The target is a DUF4129 domain-containing protein from a Candidatus Lokiarchaeota archaeon.

Target sequence: MGLFSKEKEIGFDEKRKKENLKILKKSDRLKEAIAYTYLIYGDLMKEKYKKPRRIYQTIREYAIICVNECGVQPSLIYPFVKRVEDIIYGGKEPTEQEFQNTLNTFSKLYSEIMGKEFNLSG

Starting nanobody, numbered sequentially along the chain: QVQLVESGGGLVQAGGSLRLACIASGRTSNIGAMAWFRQAPGKEREFVAAIIWSDGSTYYGESVKGRFTISRDNAKNTVYLQMNRLKPEDTAVYFCAALVRIGVNSEPFQIFLFWGQGTQVTVSS

In silico complex, binder last:
Amino acid sequence: MGLFSKEKEIGFDEKRKKENLKILKKSDRLKEAIAYTYLIYGDLMKEKYKKPRRIYQTIREYAIICVNECGVQPSLIYPFVKRVEDIIYGGKEPTEQEFQNTLNTFSKLYSEIMGKEFNLSG
Amino acid sequence: QVQLVESGGGLVQAGGSLRLACIASGRTSNIGAMAWFRQAPGKEREFVAAIIWSDGSTYYGESVKGRFTISRDNAKNTVYLQMNRLKPEDTAVYFCAALVRIGVNSEPFQIFLFWGQGTQVTVSS
């Protein structure tokens, strides 16, 4: 399977995604945790709107597609994507606070789309 | 941790050529691909080219197909971007990026996680 080929759909498994994110956080792999949160967002868009992220799409490019083609509210998507961009493109190691802030913006987006909170407590 | 350092940027006349290099260092064993992206002032960062580590397959953005060639050194951790027939529209900061495989709970994922600081390419008309 090539890196730029479409991969077989596995389905959106929220519990497994949360478990994996907790592992990354507990291991102090916070940049990877932020990247994984972004990939969860891509999987959510694929599940709800049939608009999967392509690996060559930039973070900003994909956000624009989601707004224009899926009707996702800009006020929900752009704060999340901006935080992800700053960390990944900016090359800095995120703090726990920066990870939590990123997760908070994702949770607002998730709640609007799925009608329930996405959080790691509990 | 992966560090990427670009070099080879500069000022060149339209129709000219430049060759960019990117050297990867640090924990490079999880790199699955290397790529070039670019960003012009006031524009969004865009994909330019990528080369797959395992089989050498290459991919190009539509605006550079036929003019740019991505390659790598067999001794490795270095990739090059040969840019021919340069146009003023190619003026941008060019960034090297590494696609890494990240394992968690037996479920790897891939993302361009590491980025260089960029090298400026300016094409004068």
């Amino acid at each position: 399977m090539g890196l730029f080929s479409k991969e077989k759909e596995i389905g959106f498994d929220e519990k497994r995604k949360k478990e994996n994110l907790k592992i990354l956080k507990k291991s102090d792999r916070l940049k990877e945790a932020i990247a994984y949160t972004y990939l969860i967002y891509g999987d959510l868009m694929k599940e709800k709107y049939k608009k999967p992220r392509r690996i060559y799409q930039t973070i900003r490019e994909y956000a624009i597609i989601c707004v224009n083609e899926c009707g996702v509210q800009p006020s929900l998507i752009y704060p999340f994507v901006k935080r992800v961009e700053d960390i990944i493109y900016g090359g800095k190691e995120p703090t726990e606070q920066e990870f939590q802030n990123t997760l908070n913006t994702f949770s607002k987006l998730y709640s609007e789309i799925m009608g329930k909170e996405f959080n790691l407590s509990g | 941790q992966v560090q990427l350092v670009e070099s080879g940027g500069g000022l060149v006349q339209a129709g000219g050529s430049l060759r960019l290099a990117c050297i990867a260092s640090g924990r490079t064993s999880n790199i699955g691909a290397m790529a070039w992206f670019r960003q012009a002032p006031g524009k969004e960062r865009e994909f330019v080219a990528a080369i797959i580590w395992s089989d050498g397959s290459t991919y190009y953005g539509e605006s550079v197909k036929g003019r740019f060639t991505i390659s790598r050194d067999n001794a490795k951790n270095t990739v090059y971007l040969q840019m021919n027939r340069l146009k003023p529209e190619d003026t941008a900061v060019y960034f090297c990026a590494a696609l890494v495989r990240i394992g968690v709970n037996s479920e790897p994922f891939q993302i361009f996680l590491f980025w260089g600081q960029g090298t400026q390419v300016t094409v004068s008309s």

All the structures and binding outcomes here are computational predictions, not measurements.

## Positions 102 and 109

Relative to the starting nanobody, our first reference, does the variant with I102->L and F109->R bind more tightly or more loosely? Far more loosely, by prediction. In the reference's CDR3, I102 rests against target E32, and F109 against target L24, Y36 and L39. The variant has no reliable pose. Putting charged arginine on that hydrophobic patch is a plausible cause, but the paired mutations cannot be judged separately.

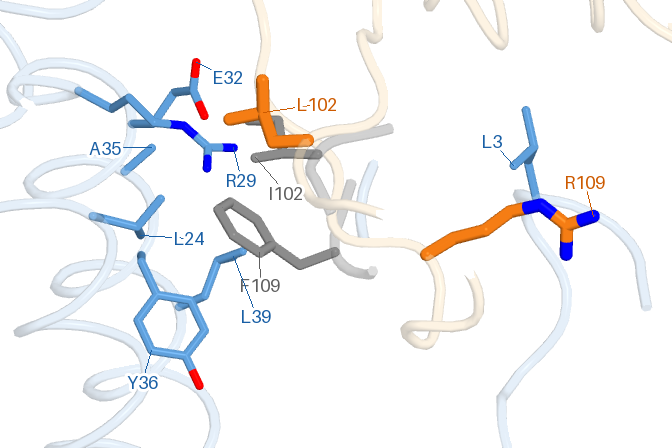
F109->R and I102->L laid onto the reference pose near target L24, E32, Y36 and L39, with old side chains gray, new ones orange and target residues blue. Only one of the repeated predictions is pictured each time, with dashes for its possible hydrogen bonds; some don't hold up in repeat predictions, and the text doesn't count them.

## Positions 107 and 109

What do E107->D and F109->Q do to the bound state? They destabilise it greatly in the model, leaving no dependable pose. Binder E107, in CDR3, forms a salt bridge with target R16. Aspartate keeps the charge with less reach, while glutamine replaces the ring at 109 with a polar amide. Either could contribute.

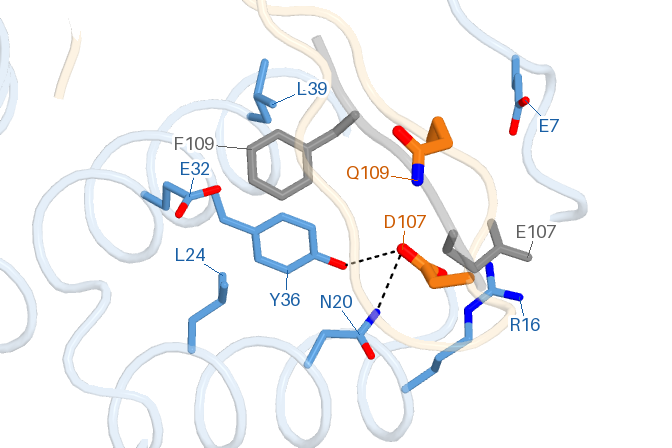
E107->D and F109->Q near target R16, N20, L24, Y36 and L39.

## Position 33

Is binding better after A33->I? No, it is predicted to be worse. This CDR1 alanine has no lasting target contact, and isoleucine only grazes target I55. Elsewhere, binder A50 and Y59 lose target F4, and binder G103 loses its backbone hydrogen bond to target R29. Binder E107 gains contact with target Y36 but nears the like-charged D43. The added bulk may disturb neighbouring loops, at a cost that a new backbone bond from binder Q110 to target R53 does not repay.

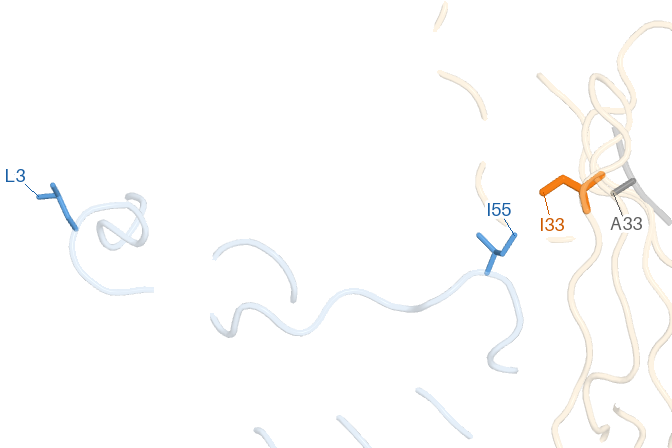
A33->I near target L3 and I55.

## Positions 104 and 107

Are V104->T and E107->W harmful or helpful? Very harmful, the prediction suggests, and no convincing complex emerges. In CDR3, V104 nestles against N20, I23 and L24 of a target helix. Threonine has a similar shape but brings a hydroxyl to that largely nonpolar spot, while bulky tryptophan cannot form the salt bridge to target R16. We cannot tell which matters more.

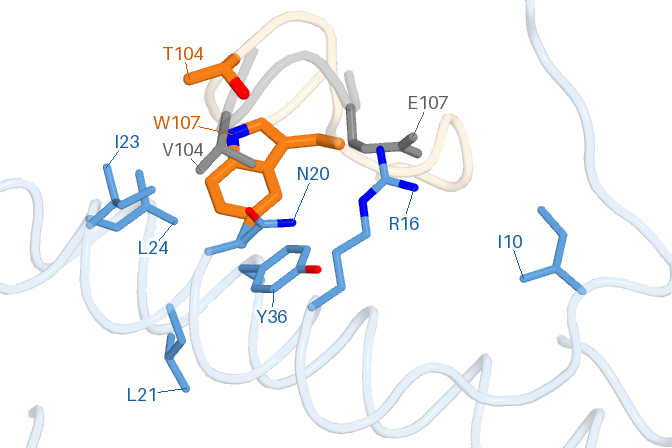
E107->W and V104->T near target R16, N20, I23, L24 and Y36.

## Position 99

Can L99->F be regarded as beneficial? No, it is computed to be strongly detrimental. L99, early in CDR3, leans on I55 in a target loop, and with phenylalanine the binder finds no credible pose. Both side chains are hydrophobic, so shape is the likelier problem: a rigid ring may not fit where leucine does.

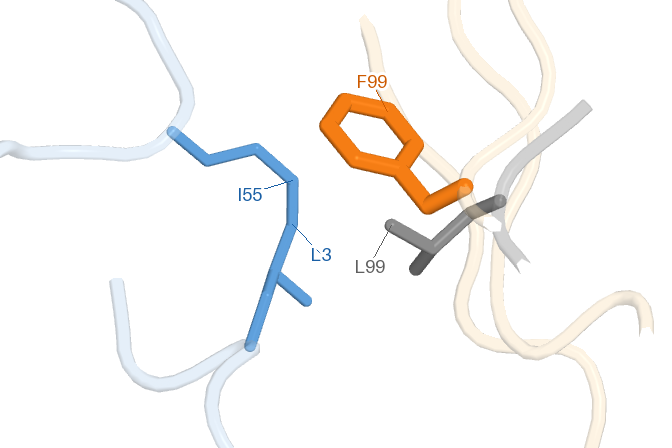
L99->F near target L3 and I55.

## Position 59

Does Y59->V make the binder less effective? No, it is predicted to be about equally effective. This CDR2 tyrosine touches target F4, and the smaller valine does too, so neither ring nor hydroxyl seems necessary. With no gain, the reference keeps its tyrosine.

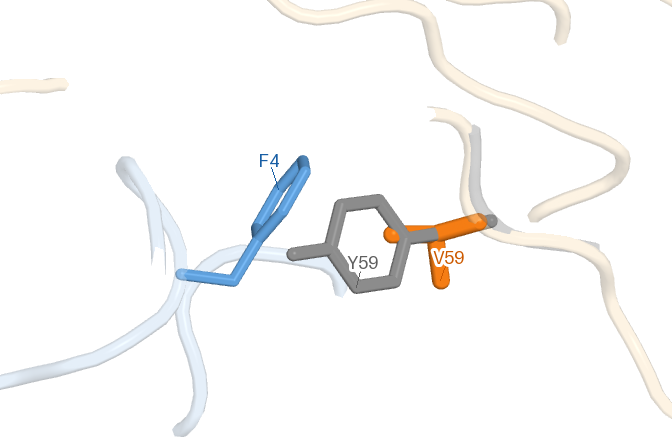
Y59->V beside target F4.

## Position 112

Is the F112->M variant a tighter or a looser binder than the reference? Much looser in the model, with no trustworthy pose. F112, in CDR3, only brushes target I55 and I88, so its contacts do not explain so large a loss. Perhaps the ring supports the loop's shape in a way that flexible methionine cannot.

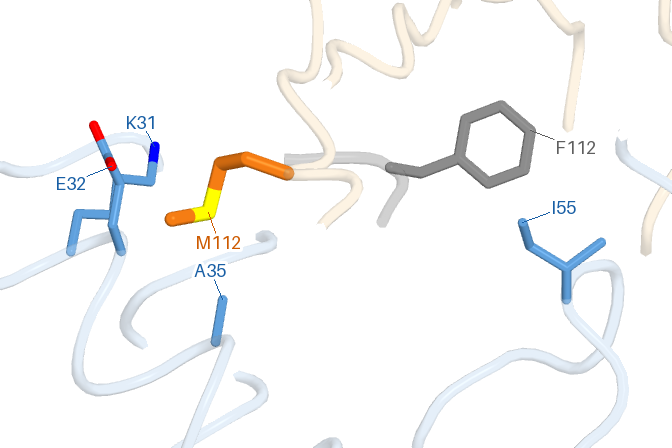
F112->M laid onto the reference pose near target K31, E32, A35 and I55.

## Positions 109 and 110

How do F109->E and Q110->S affect the bound state? It is predicted to be heavily destabilised. The pose shifts, and binder E109 lies near the like-charged target D43, without phenylalanine's packing on target L24, Y36 and L39. Binder Q110 only skimmed the target, whereas S110 makes a backbone hydrogen bond to target R53. Binder I102 gains target L24 and Y36, but binder N105 loses its hydrogen bond to target N20. Lost packing and charge repulsion at 109 are plausible culprits, though neither mutation is tested alone.

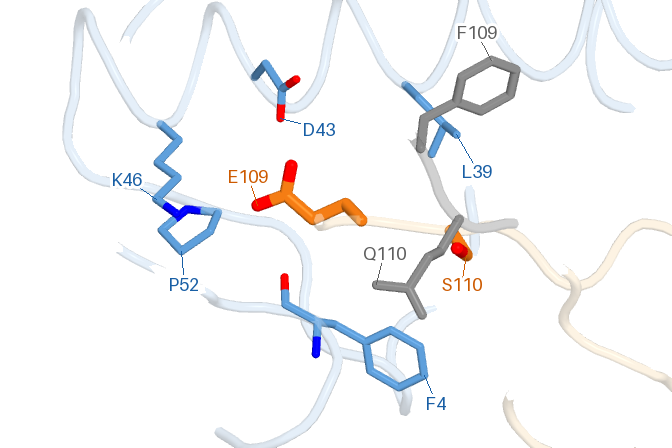
F109->E and Q110->S near target L39 and D43, with the old binder laid onto the new pose.

## Positions 105 and 107

Does binding improve with N105->S and E107->D? No, the computed binding is worse. In CDR3, N105 hydrogen-bonds to target N20 and touches target I23, while the shorter serine holds neither. Binder D107 forms salt bridges with target R16 and K17 and a hydrogen bond with target Y36, so aspartate can reach partners here. Yet the pose shifts, and the binder loses its hold on target F4 and R29. Attractive new bonds evidently need not improve the whole interface.

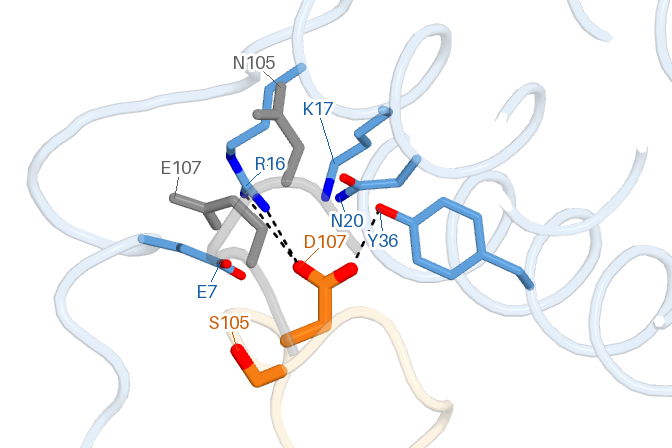
E107->D and N105->S near target R16, K17, N20 and Y36, with the old binder laid onto the new pose.

## Positions 59 and 105

Do Y59->I and N105->H harm or help? Neither, apparently: predicted affinity is about the same. Histidine keeps the hydrogen bond to target N20 and lies against both N20 and I23, while binder I59 makes no steady contact. Binder A50 also leaves target F4, and the bond to target R29 goes, but binder Q110 and I111 pick up target R53 and Y38, respectively. Either gains offset losses or the F4 contact matters little. The starting design remains the reference.

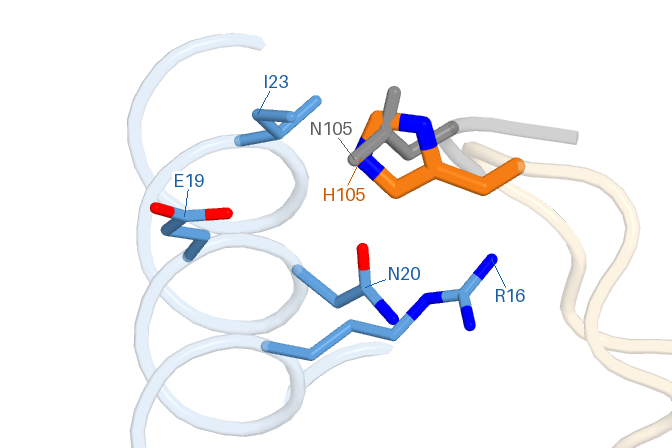
N105->H near target R16, E19, N20 and I23.

## Positions 109 and 111

Are F109->G and I111->L beneficial for engaging the target? No, they are predicted to be detrimental. Glycine has no side chain to cover target L24, Y36 and L39. Nearby in CDR3, I111 lay against target A35 and L39, but its replacement meets target I55. The pose shifts, parting binder framework residues F37, E44 and R45 from target T58, R60 and Y89, respectively. Together, the mutations seem to remove a hydrophobic anchor that positions the whole nanobody.

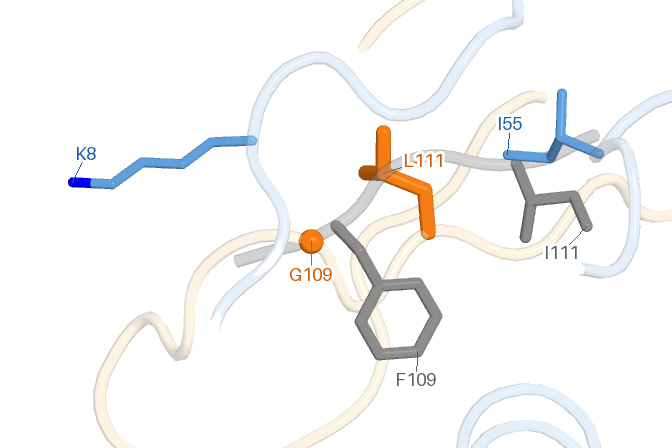
I111->L and F109->G near target K8 and I55, with the old binder laid onto the new pose.

## Position 103

Does G103->Q leave the binder less effective? No, it is predicted to be more effective. This CDR3 position hydrogen-bonds to target R29 through its backbone both before and after, and binder E107 now packs against target Y36. The glutamine side chain adds no contact of its own. Glycine is unusually flexible, so replacing it may steady the loop. This variant becomes the reference.

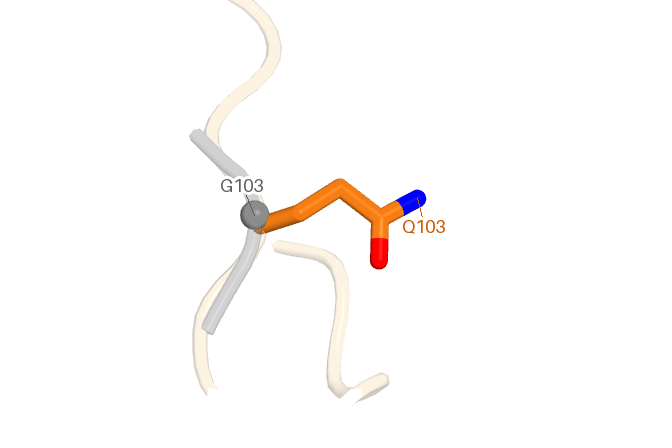
G103->Q, with no target residue close enough to be drawn.

## Position 107

Against the new reference, does E107->L tighten or loosen binding? It loosens it drastically in the model, and no reliable pose remains. Here binder E107 forms a salt bridge with target R16 and hydrogen bonds with target N20 and Y36. Leucine can make none of these. With no second mutation involved, this is good reason to infer that the site favours a polar, preferably acidic, side chain.

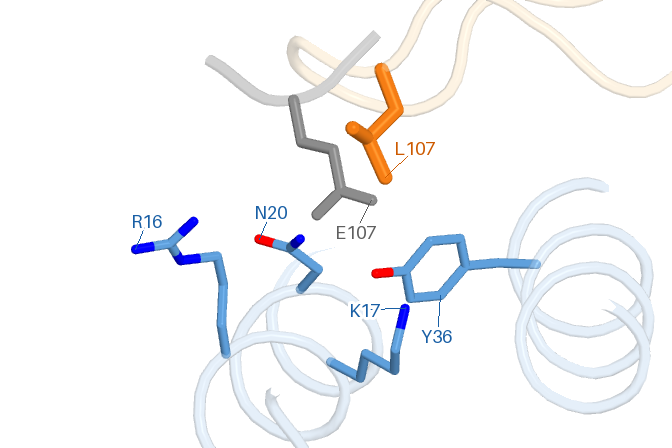
E107->L near target R16, K17, N20 and Y36.

## Position 111

What is the impact of I111->K on the bound state? Severe destabilisation is predicted, again without a convincing pose. Binder I111 sits on the nonpolar side chains of A35 and L39 in a target helix. Lysine would bring a charge to that surface, and the cost of stripping away its surrounding water probably explains the loss.

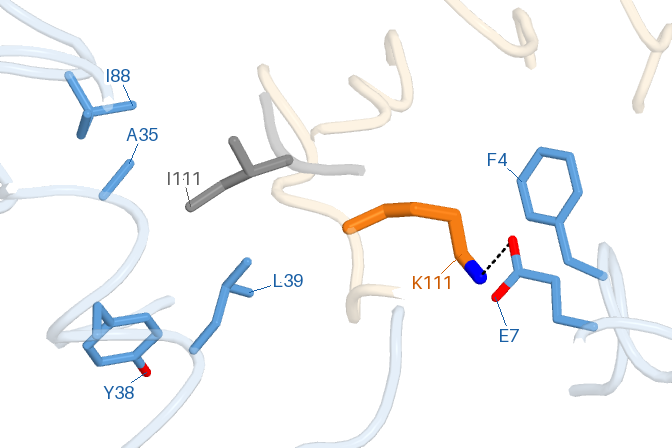
I111->K near target A35, Y38, L39 and I88.

## Positions 104 and 109

Is binding better after V104->F and F109->V, or not? It is predicted to be far worse, with no settled pose. Exchanging these residues preserves the loop's composition but moves its bulk. Phenylalanine may crowd target N20, I23 and L24, while valine may fall short of target Y36 and L39. Whichever dominates, hydrophobicity alone does not seem enough.

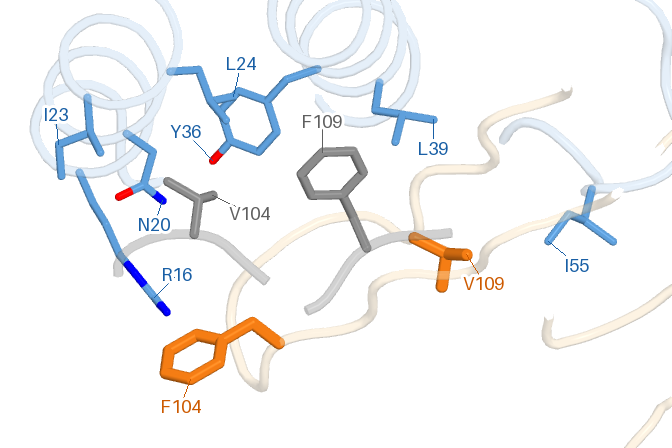
V104->F and F109->V laid onto the reference pose near target N20, I23, L24, Y36 and L39.

## Positions 102 and 114

Are I102->L and F114->L harmful or helpful? Helpful, according to the prediction. Binder L102 rests against target E32 as isoleucine did. At the end of CDR3, F114 only grazed target K31, and leucine there has no lasting contact. Binder N105 even loses its hydrogen bond to target N20, so the contacts do not explain the gain, and neither mutation can claim it alone. Both join Q103 in the new reference. That leucine is tolerated at 102 also points to F109->R as the likelier problem in the first variant.

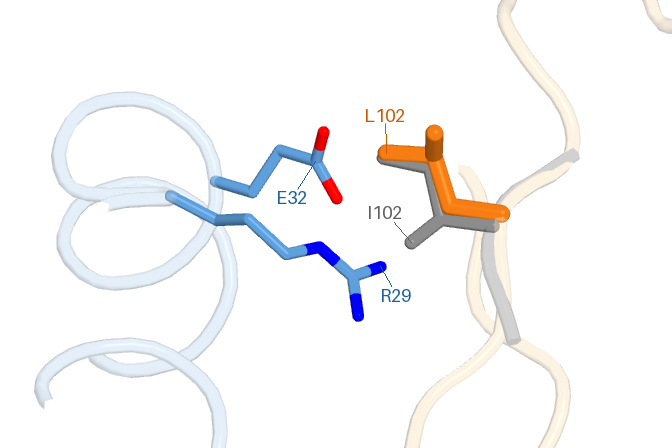
I102->L near target R29 and E32.

## Position 104

Can V104->I be counted as beneficial? No, it is detrimental in the model. Isoleucine meets the same target residues as valine: N20, I23 and L24. Binder Y59 even regains target F4, and binder E107 adds a salt bridge to target K17. The contacts do not account for the loss, though the extra carbon may strain a snug fit. Valine stays.

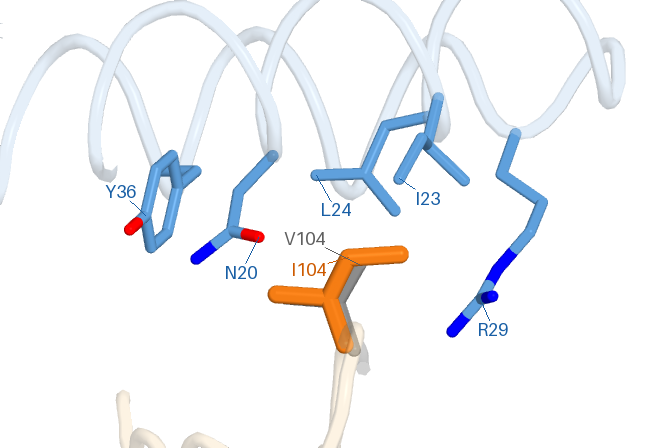
V104->I near target N20, I23, L24, R29 and Y36.

## What the target wants

The best design carries I102->L, G103->Q and F114->L, and is predicted to bind better than the start, with a confidently modelled interface.

Final sequence: QVQLVESGGGLVQAGGSLRLACIASGRTSNIGAMAWFRQAPGKEREFVAAIIWSDGSTYYGESVKGRFTISRDNAKNTVYLQMNRLKPEDTAVYFCAALVRLQVNSEPFQIFLLWGQGTQVTVSS

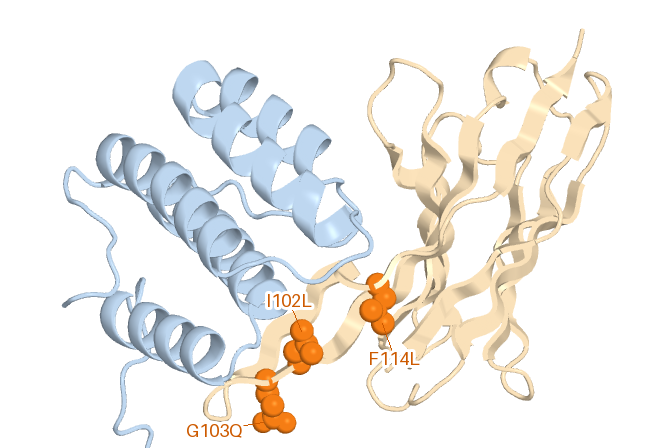
The whole final complex, with the target pale blue, the binder pale orange and the side chains that differ from the start as orange spheres.

The predictions favour a CDR3 that lays well-fitted hydrophobic side chains along the target's helices: valine at 104 against target N20, I23 and L24, phenylalanine at 109 against target Y36 and L39, and isoleucine at 111 against target A35, Y38 and L39. Binder L99 and F112 meet target I55 and are best kept. The main polar anchor is binder E107, paired with target R16 and hydrogen-bonded to target N20 and Y36.

The framework supplies the rest of the grip, with binder F37 on target T58, F47 on target Y56, R45 on target Y89, and W115 on target I88 and Y89, though these positions were never varied. Glutamine is favoured over glycine at binder position 103, and the leucines at 102 and 114 are favoured as a pair. Position 59 appears tolerant, as does histidine at 105.

The predictions argue against extra bulk at binder positions 33, 99 and 104, against replacing the acid at 107 with a hydrophobic residue, and against a charge at 111. Every variant lacking F109 is also predicted to bind worse, although each carries a second mutation.